User: The target is a RICIN domain-containing protein from Actinoplanes.

Target sequence: MQSGKVLDATNCGTANGTTVQQWQSLGNTCQQWRFTSVGANKWTITNVNAGKVLDAVNCGLALGTAVNLWQSLGNTCQQWAVIPAGNGRYELVVENSGMVLDDQDCGTANGTPARLWMWLNNTCQLWSIAS

Starting binder: MSLDAEFEQLLRESGLFTPAEIDIRMALHRALSDAEKRELIALLRAGDYERFKKYPYRNVKLKPSR

Folding the sequences together gives this model.
Amino acid sequence: MQSGKVLDATNCGTANGTTVQQWQSLGNTCQQWRFTSVGANKWTITNVNAGKVLDAVNCGLALGTAVNLWQSLGNTCQQWAVIPAGNGRYELVVENSGMVLDDQDCGTANGTPARLWMWLNNTCQLWSIAS
Amino acid sequence: MSLDAEFEQLLRESGLFTPAEIDIRMALHRALSDAEKRELIALLRAGDYERFKKYPYRNVKLKPSR
Repeated sequence: MQSGKVLDATNCGTANGTTVQQWQSLGNTCQQWRFTSVGANKWTITNVNAGKVLDAVNCGLALGTAVNLWQSLGNTCQQWAVIPAGNGRYELVVENSGMVLDDQDCGTANGTPARLWMWLNNTCQLWSIAS
Repeated sequence: MSLDAEFEQLLRESGLFTPAEIDIRMALHRALSDAEKRELIALLRAGDYERFKKYPYRNVKLKPSR
């Protein structure tokens, strides 16, 4: 079942530490992302509204490490590999740990946090790219 | 030839991108306006890969797959 949700900067926050979640599409820049290549399959992912990048909190290595928005620091905790998984779906792998962007507990509700987890080969860790 | 088909052909002809990289770049390219698509095609035709790689793919939504 398609949730109709997108990756969203919580409450359109612009500060370092703004959390990221899934939320119904609202057609605003808080739910739009800019992909910029920084190497062979190595990307920074910038929230259009905030001008800040998707970041592994404190460069954490633990399962369940949160993902937030932070000013660009040029480190591997803010760099992502985008891996095709078929049918227009992708794993988003943060370079510092090799963990994947994960919809917490396969939640479908508005406000479900995005976090880092080990690859489980399930659809809660796959993302499609749209305009 | 469509803008998307021309973009794909230029990526393949360049020899610089793996099949996985082409896959993601095609997905990002499809989300761009025609004007943005033409800008990227012009960079590839000119061999300006430094600017091509720095091009910001804007207006991207990331949708959970369920």

Model: The structures and outcomes discussed here are computed predictions, judged at the binding interface, and none is measured.

User: For the first trial, is there any predicted binding penalty from Y57K/R58L/K61R in the binder?

Model: Yes, a penalty. Binder Y57 lies against target W43 and makes a backbone hydrogen bond with F35, whereas K57 finds no steady partner. L58 gives up the contact with target R34, while R61 gains hydrogen bonds to target S25 and S131. Loosening the loop around position 57 may be the cost, but no substitution is isolated.

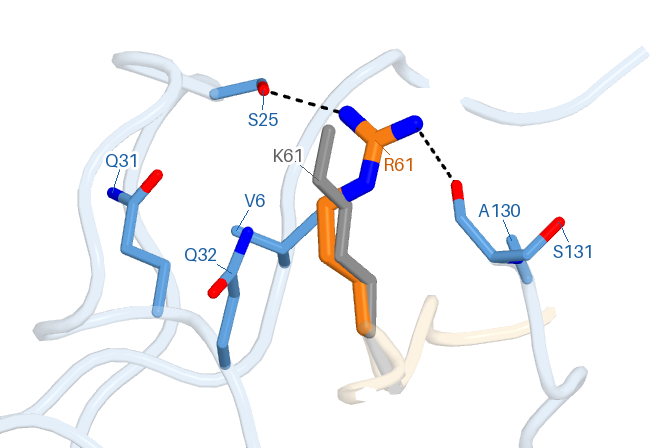
K61R is shown near target V6, S25 and S131, with the old side chain gray, the new one orange and target residues blue. Only one of the repeated predictions is pictured each time, with dashes for its possible hydrogen bonds; only those that persist from model to model count as bonds in the text.

User: Does E21D/I24Y/R25M make this a weaker binder in the predictions?

Model: Yes, far weaker, and no reliable bound arrangement emerges. In the starting binder, E21 and R25 hydrogen-bond to target N41 and S37, while I24 nestles among target V82, Y90 and I129. Tyrosine may be too large for that patch, and the other substitutions may remove polar anchors.

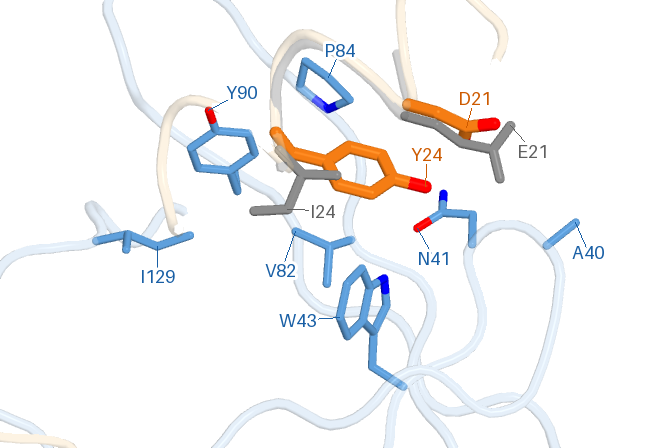
I24Y and E21D are overlaid on the earlier design's pose, near target N41, V82, Y90 and I129.

User: Determine whether D23E retains, exceeds or falls short of the predicted binding of the running best.

Model: It roughly retains it, so the starting design stays. On the binder's interface helix, D23 touches target P84 and hydrogen-bonds to Y90. The longer glutamate keeps only P84, but binder R66 gains contacts with target S3 and C124, which may compensate.

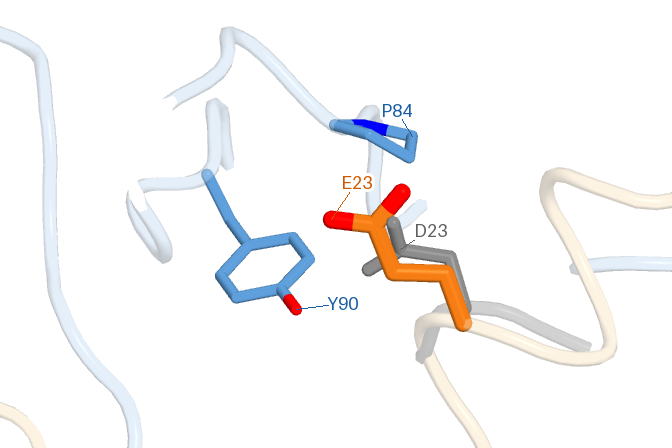
D23E is shown beside target P84 and Y90.

User: Any modelled binding penalty from D23S/I24E/S65W?

Model: Yes, a large one, and the binder cannot be placed with confidence. E24 would bring a charge into the hydrophobic patch that I24 covers. In the binder's tail, tryptophan replaces a small serine that hydrogen-bonds to the backbone of target L126. Either could plausibly disrupt docking, as could losing D23's hold on target Y90.

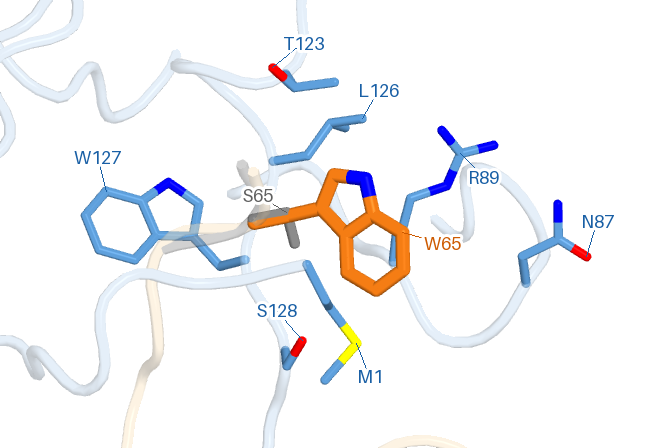
S65W is shown with target R89, T123 and L126.

User: Is A27F expected to weaken binding?

Model: Yes, it is. Binder A27 faces target Y90 and I129 from the helix. Phenylalanine keeps both and reaches target S128, but binder I24 loses Y90 and I129. The ring seems to displace its neighbour where the helix already sits close to the target.

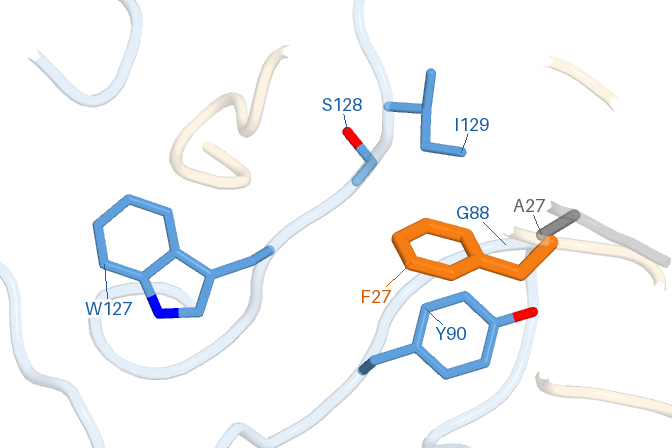
A27F is shown against target Y90, S128 and I129.

User: Does I24V retain, exceed or fall short of the running best's computed binding?

Model: It exceeds it and becomes the running best. Like isoleucine, valine touches target V82 and Y90, but it trades I129 for P84. Binder E21 also loses its hydrogen bond to target N41. A smaller side chain that is still hydrophobic may let the helix settle more comfortably.

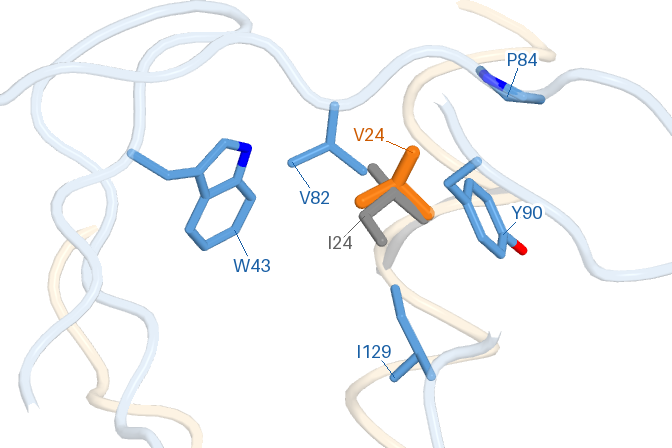
I24V is shown among target V82, P84, Y90 and I129.

User: Any predicted binding penalty from V24I/K61V/K63E?

Model: Yes, there is one. With isoleucine restored, binder A27 and L28 lose target I129, and A27 also loses Y90. In the binder's strand, V61 and E63 keep their backbone hydrogen bonds, but V61 drops target S131 and E63 moves from target A130 toward Q2 and G4. Either the helix or the strand could be responsible.

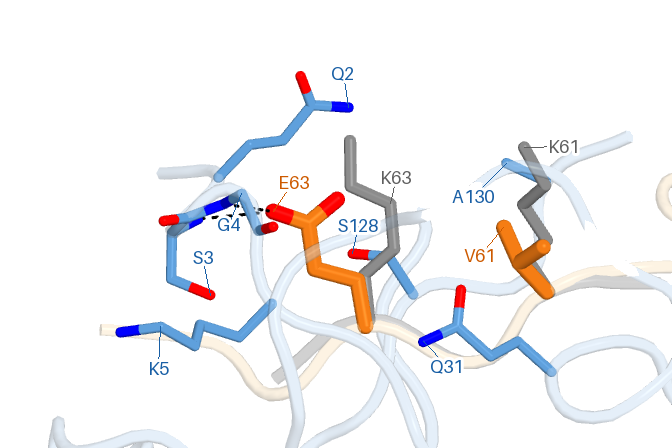
K63E and K61V are shown with target Q2, G4, S128 and A130.

User: Does N59D weaken the modelled binding?

Model: Yes, it weakens it. In the binder loop before the strand, N59 only grazes the target. Aspartate forms a salt bridge with target R34 and meets Q32 and V48, while binder K61 loses target S131. These changes look mostly favorable, so the contacts do not explain the result.

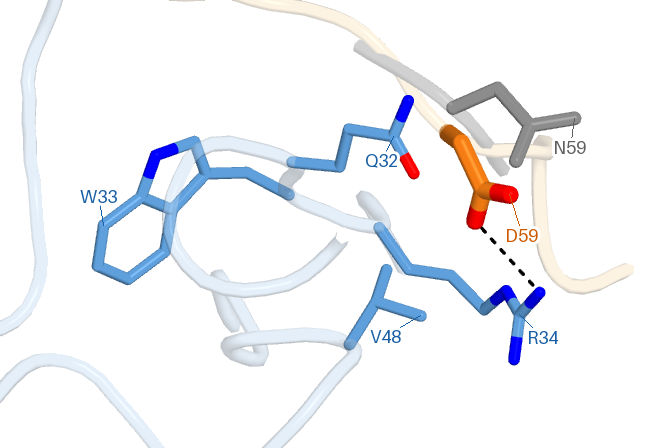
N59D is shown near target Q32, R34 and V48.

User: Determine whether R25Y/L28P/V60L matches, beats or trails the running best in predicted binding.

Model: It trails by a wide margin, with no dependable docking. Binder L28 normally rests on target F35, W43 and I129, with R25 against W43 and V60 against F35. Proline lacks the backbone NH that a helix needs, making L28P a likely culprit, though it is not tested alone.

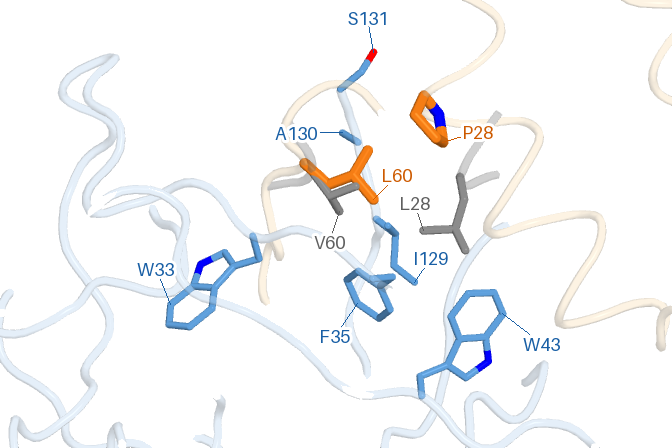
V60L and L28P are shown with target W33, F35, W43 and I129.

User: Any computed binding penalty from R25Y/A31H/K63Y?

Model: Yes, a penalty. Y25 keeps arginine's contact with target W43, and Y63 adds target Q2 and V6. However, H31 only brushes target S131, where alanine sits snugly. Binder V24 loses target P84, and A27 and L28 lose target I129, suggesting that the added bulk unseats the helix.

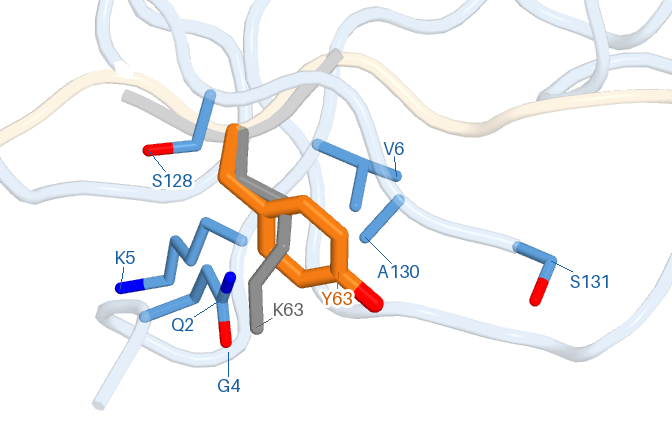
K63Y is shown beside target Q2, V6 and A130.

User: Does K61D make for a weaker predicted binder?

Model: Yes, a weaker one. Aspartate keeps the contact with target V6 and the backbone bond to A130, but loses lysine's reach to S131. The binder helix also slips off target P84 and I129. Lysine's length or positive charge may therefore matter even when the backbone pairing survives.

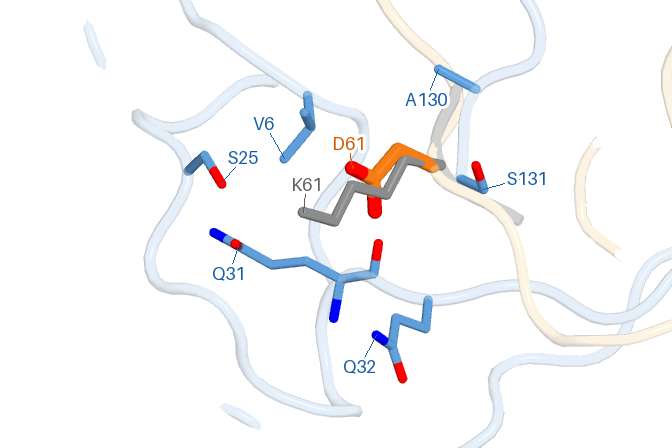
K61D is shown with target V6, A130 and S131.

User: Does L32Q/N59D/P64A retain, exceed or fall short of the running best's modelled binding?

Model: It exceeds it, and all three substitutions join I24V. Binder P64 leans on target K5 and W127, whereas alanine, which has a backbone NH, hydrogen-bonds to the K5 backbone. D59 now touches target Q32 and pairs with the W33 backbone, while binder position 32 has no steady contact before or after. Extended backbone pairing is a plausible cause. Since N59D alone does worse, the gain appears to need at least one of its companions.

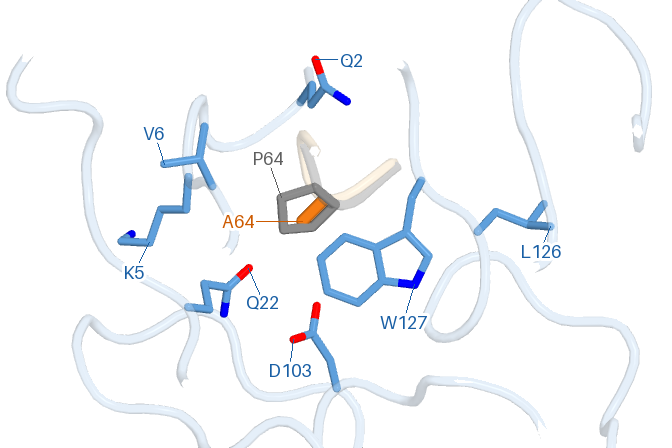
P64A is shown near target K5, Q22 and W127.

User: Any expected binding penalty from A27S/K61A/L62F?

Model: Yes, a heavy one. Binder L62 occupies a pocket formed by target L7, W33, F35 and L92. Phenylalanine also reaches I45, W127 and I129 there, which may reflect crowding. A61 keeps only its backbone bond to target A130, and S27 hydrogen-bonds to target Y90 but brings a polar group beside I129. Their shares of the loss cannot be separated.

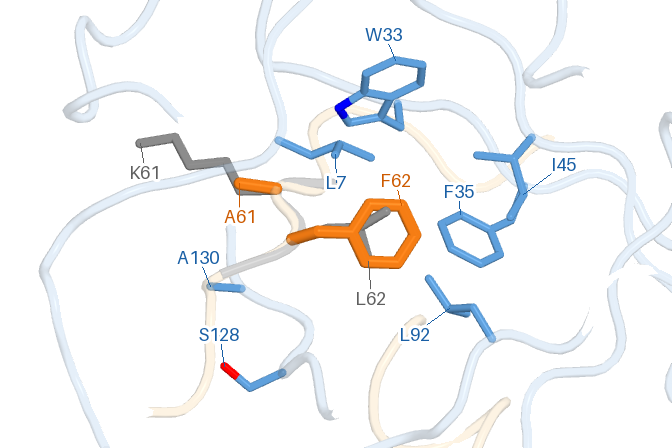
L62F and K61A are shown with target L7, W33, F35, L92 and A130.

User: Does P56G/K61F/A64V weaken the computed binding?

Model: Yes, it does. F61 trades lysine's hydrogen bond to target S25 for contacts with G27, Q31 and Q32, and V64 adds target D103 and W127. Meanwhile, G56 largely lets go of target R34, and binder L62 loses target L92. A more flexible loop and the missing hydrogen bond may outweigh the extra packing.

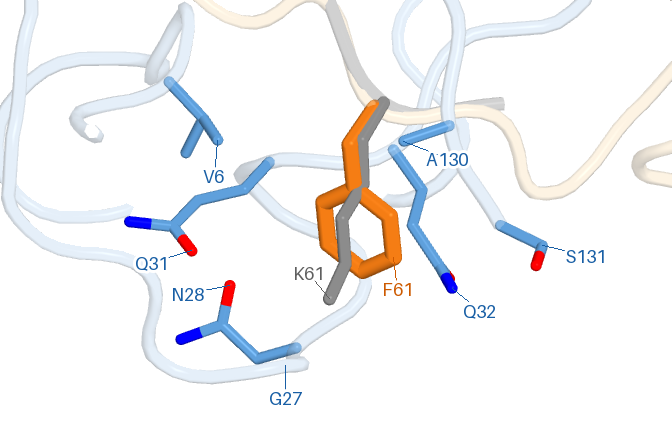
K61F is shown among target V6, G27, Q31 and Q32.

User: Determine whether R25I/A27Y/L62I retains, exceeds or falls short of the running best's predicted binding.

Model: It falls far short, leaving the binder's placement uncertain. Tyrosine puts a ring where binder A27 meets target Y90 and I129, echoing the unfavorable A27F. Isoleucine branches closer to the backbone and may fit L62's pocket poorly, while R25I could disturb the contact with target W43.

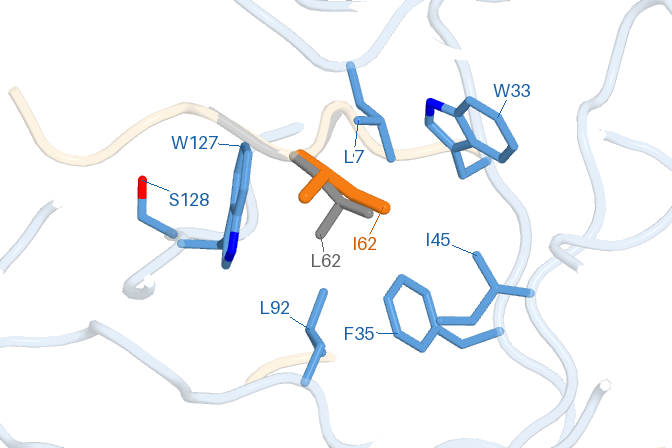
L62I is shown amid target L7, W33, F35 and L92.

User: Any modelled binding penalty from L28P/V60L/S65R?

Model: Yes, a severe one, with no trustworthy bound structure. L28P/V60L again accompanies a large loss, which suggests damage to the helix or to packing around target F35. Replacing S65 with arginine could also place a positive charge beside target R89.

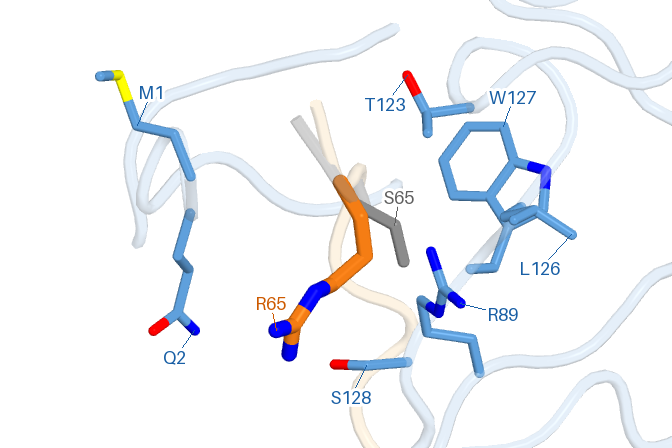
S65R is shown near target R89, T123 and L126.

User: Is D23E/D59Q/K61Y predicted to give a weaker binder?

Model: Yes, weaker. Q59 loses aspartate's backbone bond to target W33 and only skims the surface, while E23 gives up target Y90. Y61 hydrogen-bonds to target Q32 in place of S25. Because D23E alone changes little in the starting design, positions 59 and 61 are the likelier causes.

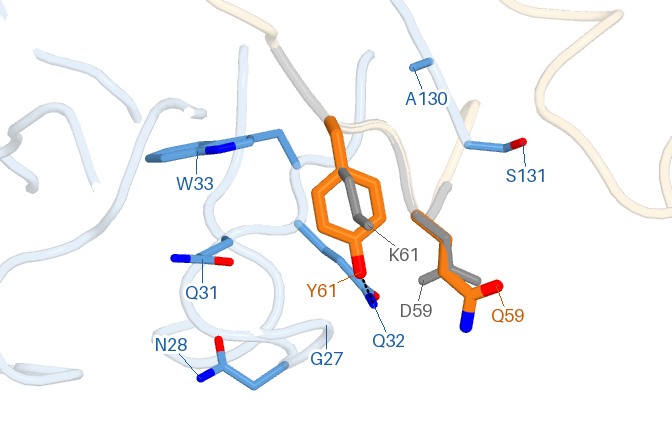
K61Y and D59Q are shown with target Q31, Q32, W33 and A130.

User: Does D23E/Y57M/D59I match, beat or trail the running best in computed binding?

Model: It trails far behind. M57 and I59 keep their backbone bonds to target F35 and W33, but methionine leans on F35 where tyrosine meets W43, and isoleucine loses target Q32. E23 again leaves target Y90. Losing the aromatic contact with W43 may matter, as it also disappears in the Y57K variant.

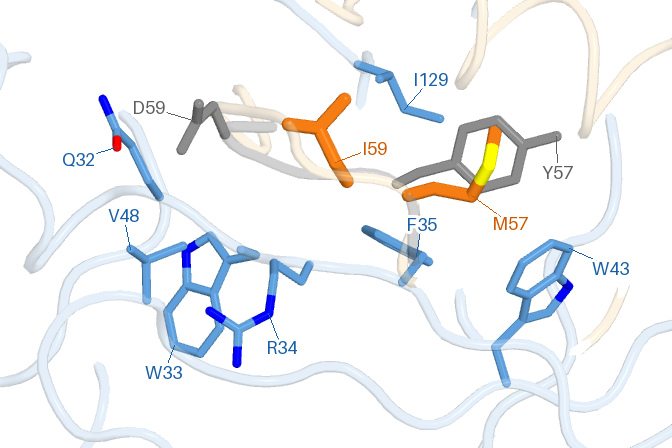
D59I and Y57M are shown beside target Q32, W33, F35 and W43.

User: Any predicted binding penalty from D23E/H29F/K54R?

Model: None; it's a bonus, and this becomes the running best. E23 keeps target P84 and loses Y90. Like the residues they replace, F29 has no lasting target contact and R54 only grazes target T36. Binder R25 regains a hydrogen bond to target S37. The substituted residues' own contacts do not explain the gain, which may come indirectly through the binder's fold.

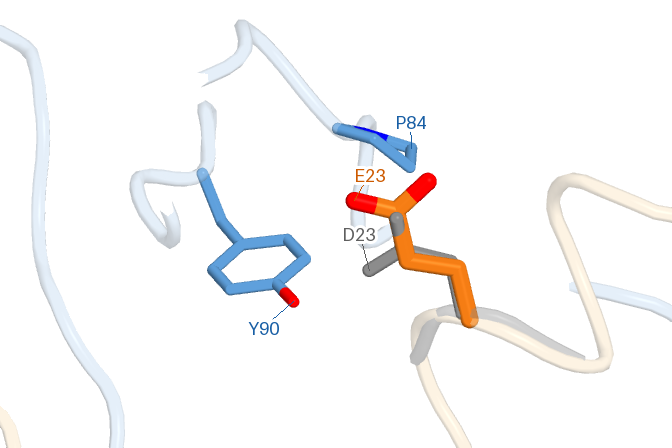
D23E is shown next to target P84 and Y90.

User: Which design is best overall, and what does this target want from a binder?

Model: The best carries D23E/I24V/H29F/L32Q/K54R/N59D/P64A. It is predicted to bind far better than the start, with a confidently modelled interface.

Final binder: MSLDAEFEQLLRESGLFTPAEIEVRMALFRAQSDAEKRELIALLRAGDYERFKRYPYRDVKLKASR

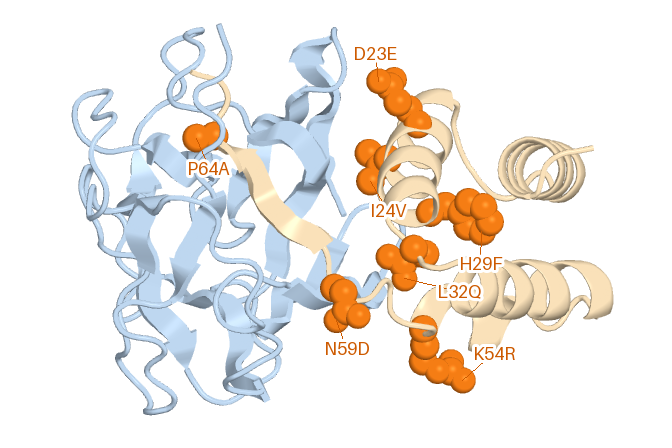
The final complex is shown with the target pale blue, the binder pale orange and side chains that differ from the start as orange spheres.

The predictions favor a binder whose residues 57 and 59 to 66 pair backbone to backbone with the target, alongside a helix covering its hydrophobic surface. Along the strand, they favor leucine at 62 in the pocket of target L7, W33 and F35, valine at 60, and lysine at 61 reaching toward target S25 and S131. Alanine at 64, serine at 65 and an aromatic Y57 against target W43 also appear suitable. Of these preferences, only lysine at 61 is supported by a single substitution, and aspartate at 59 features in an improvement only in combination.

On the helix, the predictions favor compact hydrophobic residues: valine at 24 against target V82, P84 and Y90, and alanine at 27 against Y90 and I129. The best design also keeps L28 and R25 against target W43, while binder position 23 accepts either acidic residue. The modelled losses argue against rings at 27 and aspartate at 61 and, less directly, against bulk or charge at 24, proline in the helix, and large side chains at 62 or 65. Added contacts are a poor guide here, especially when they come at the expense of the helix's close fit.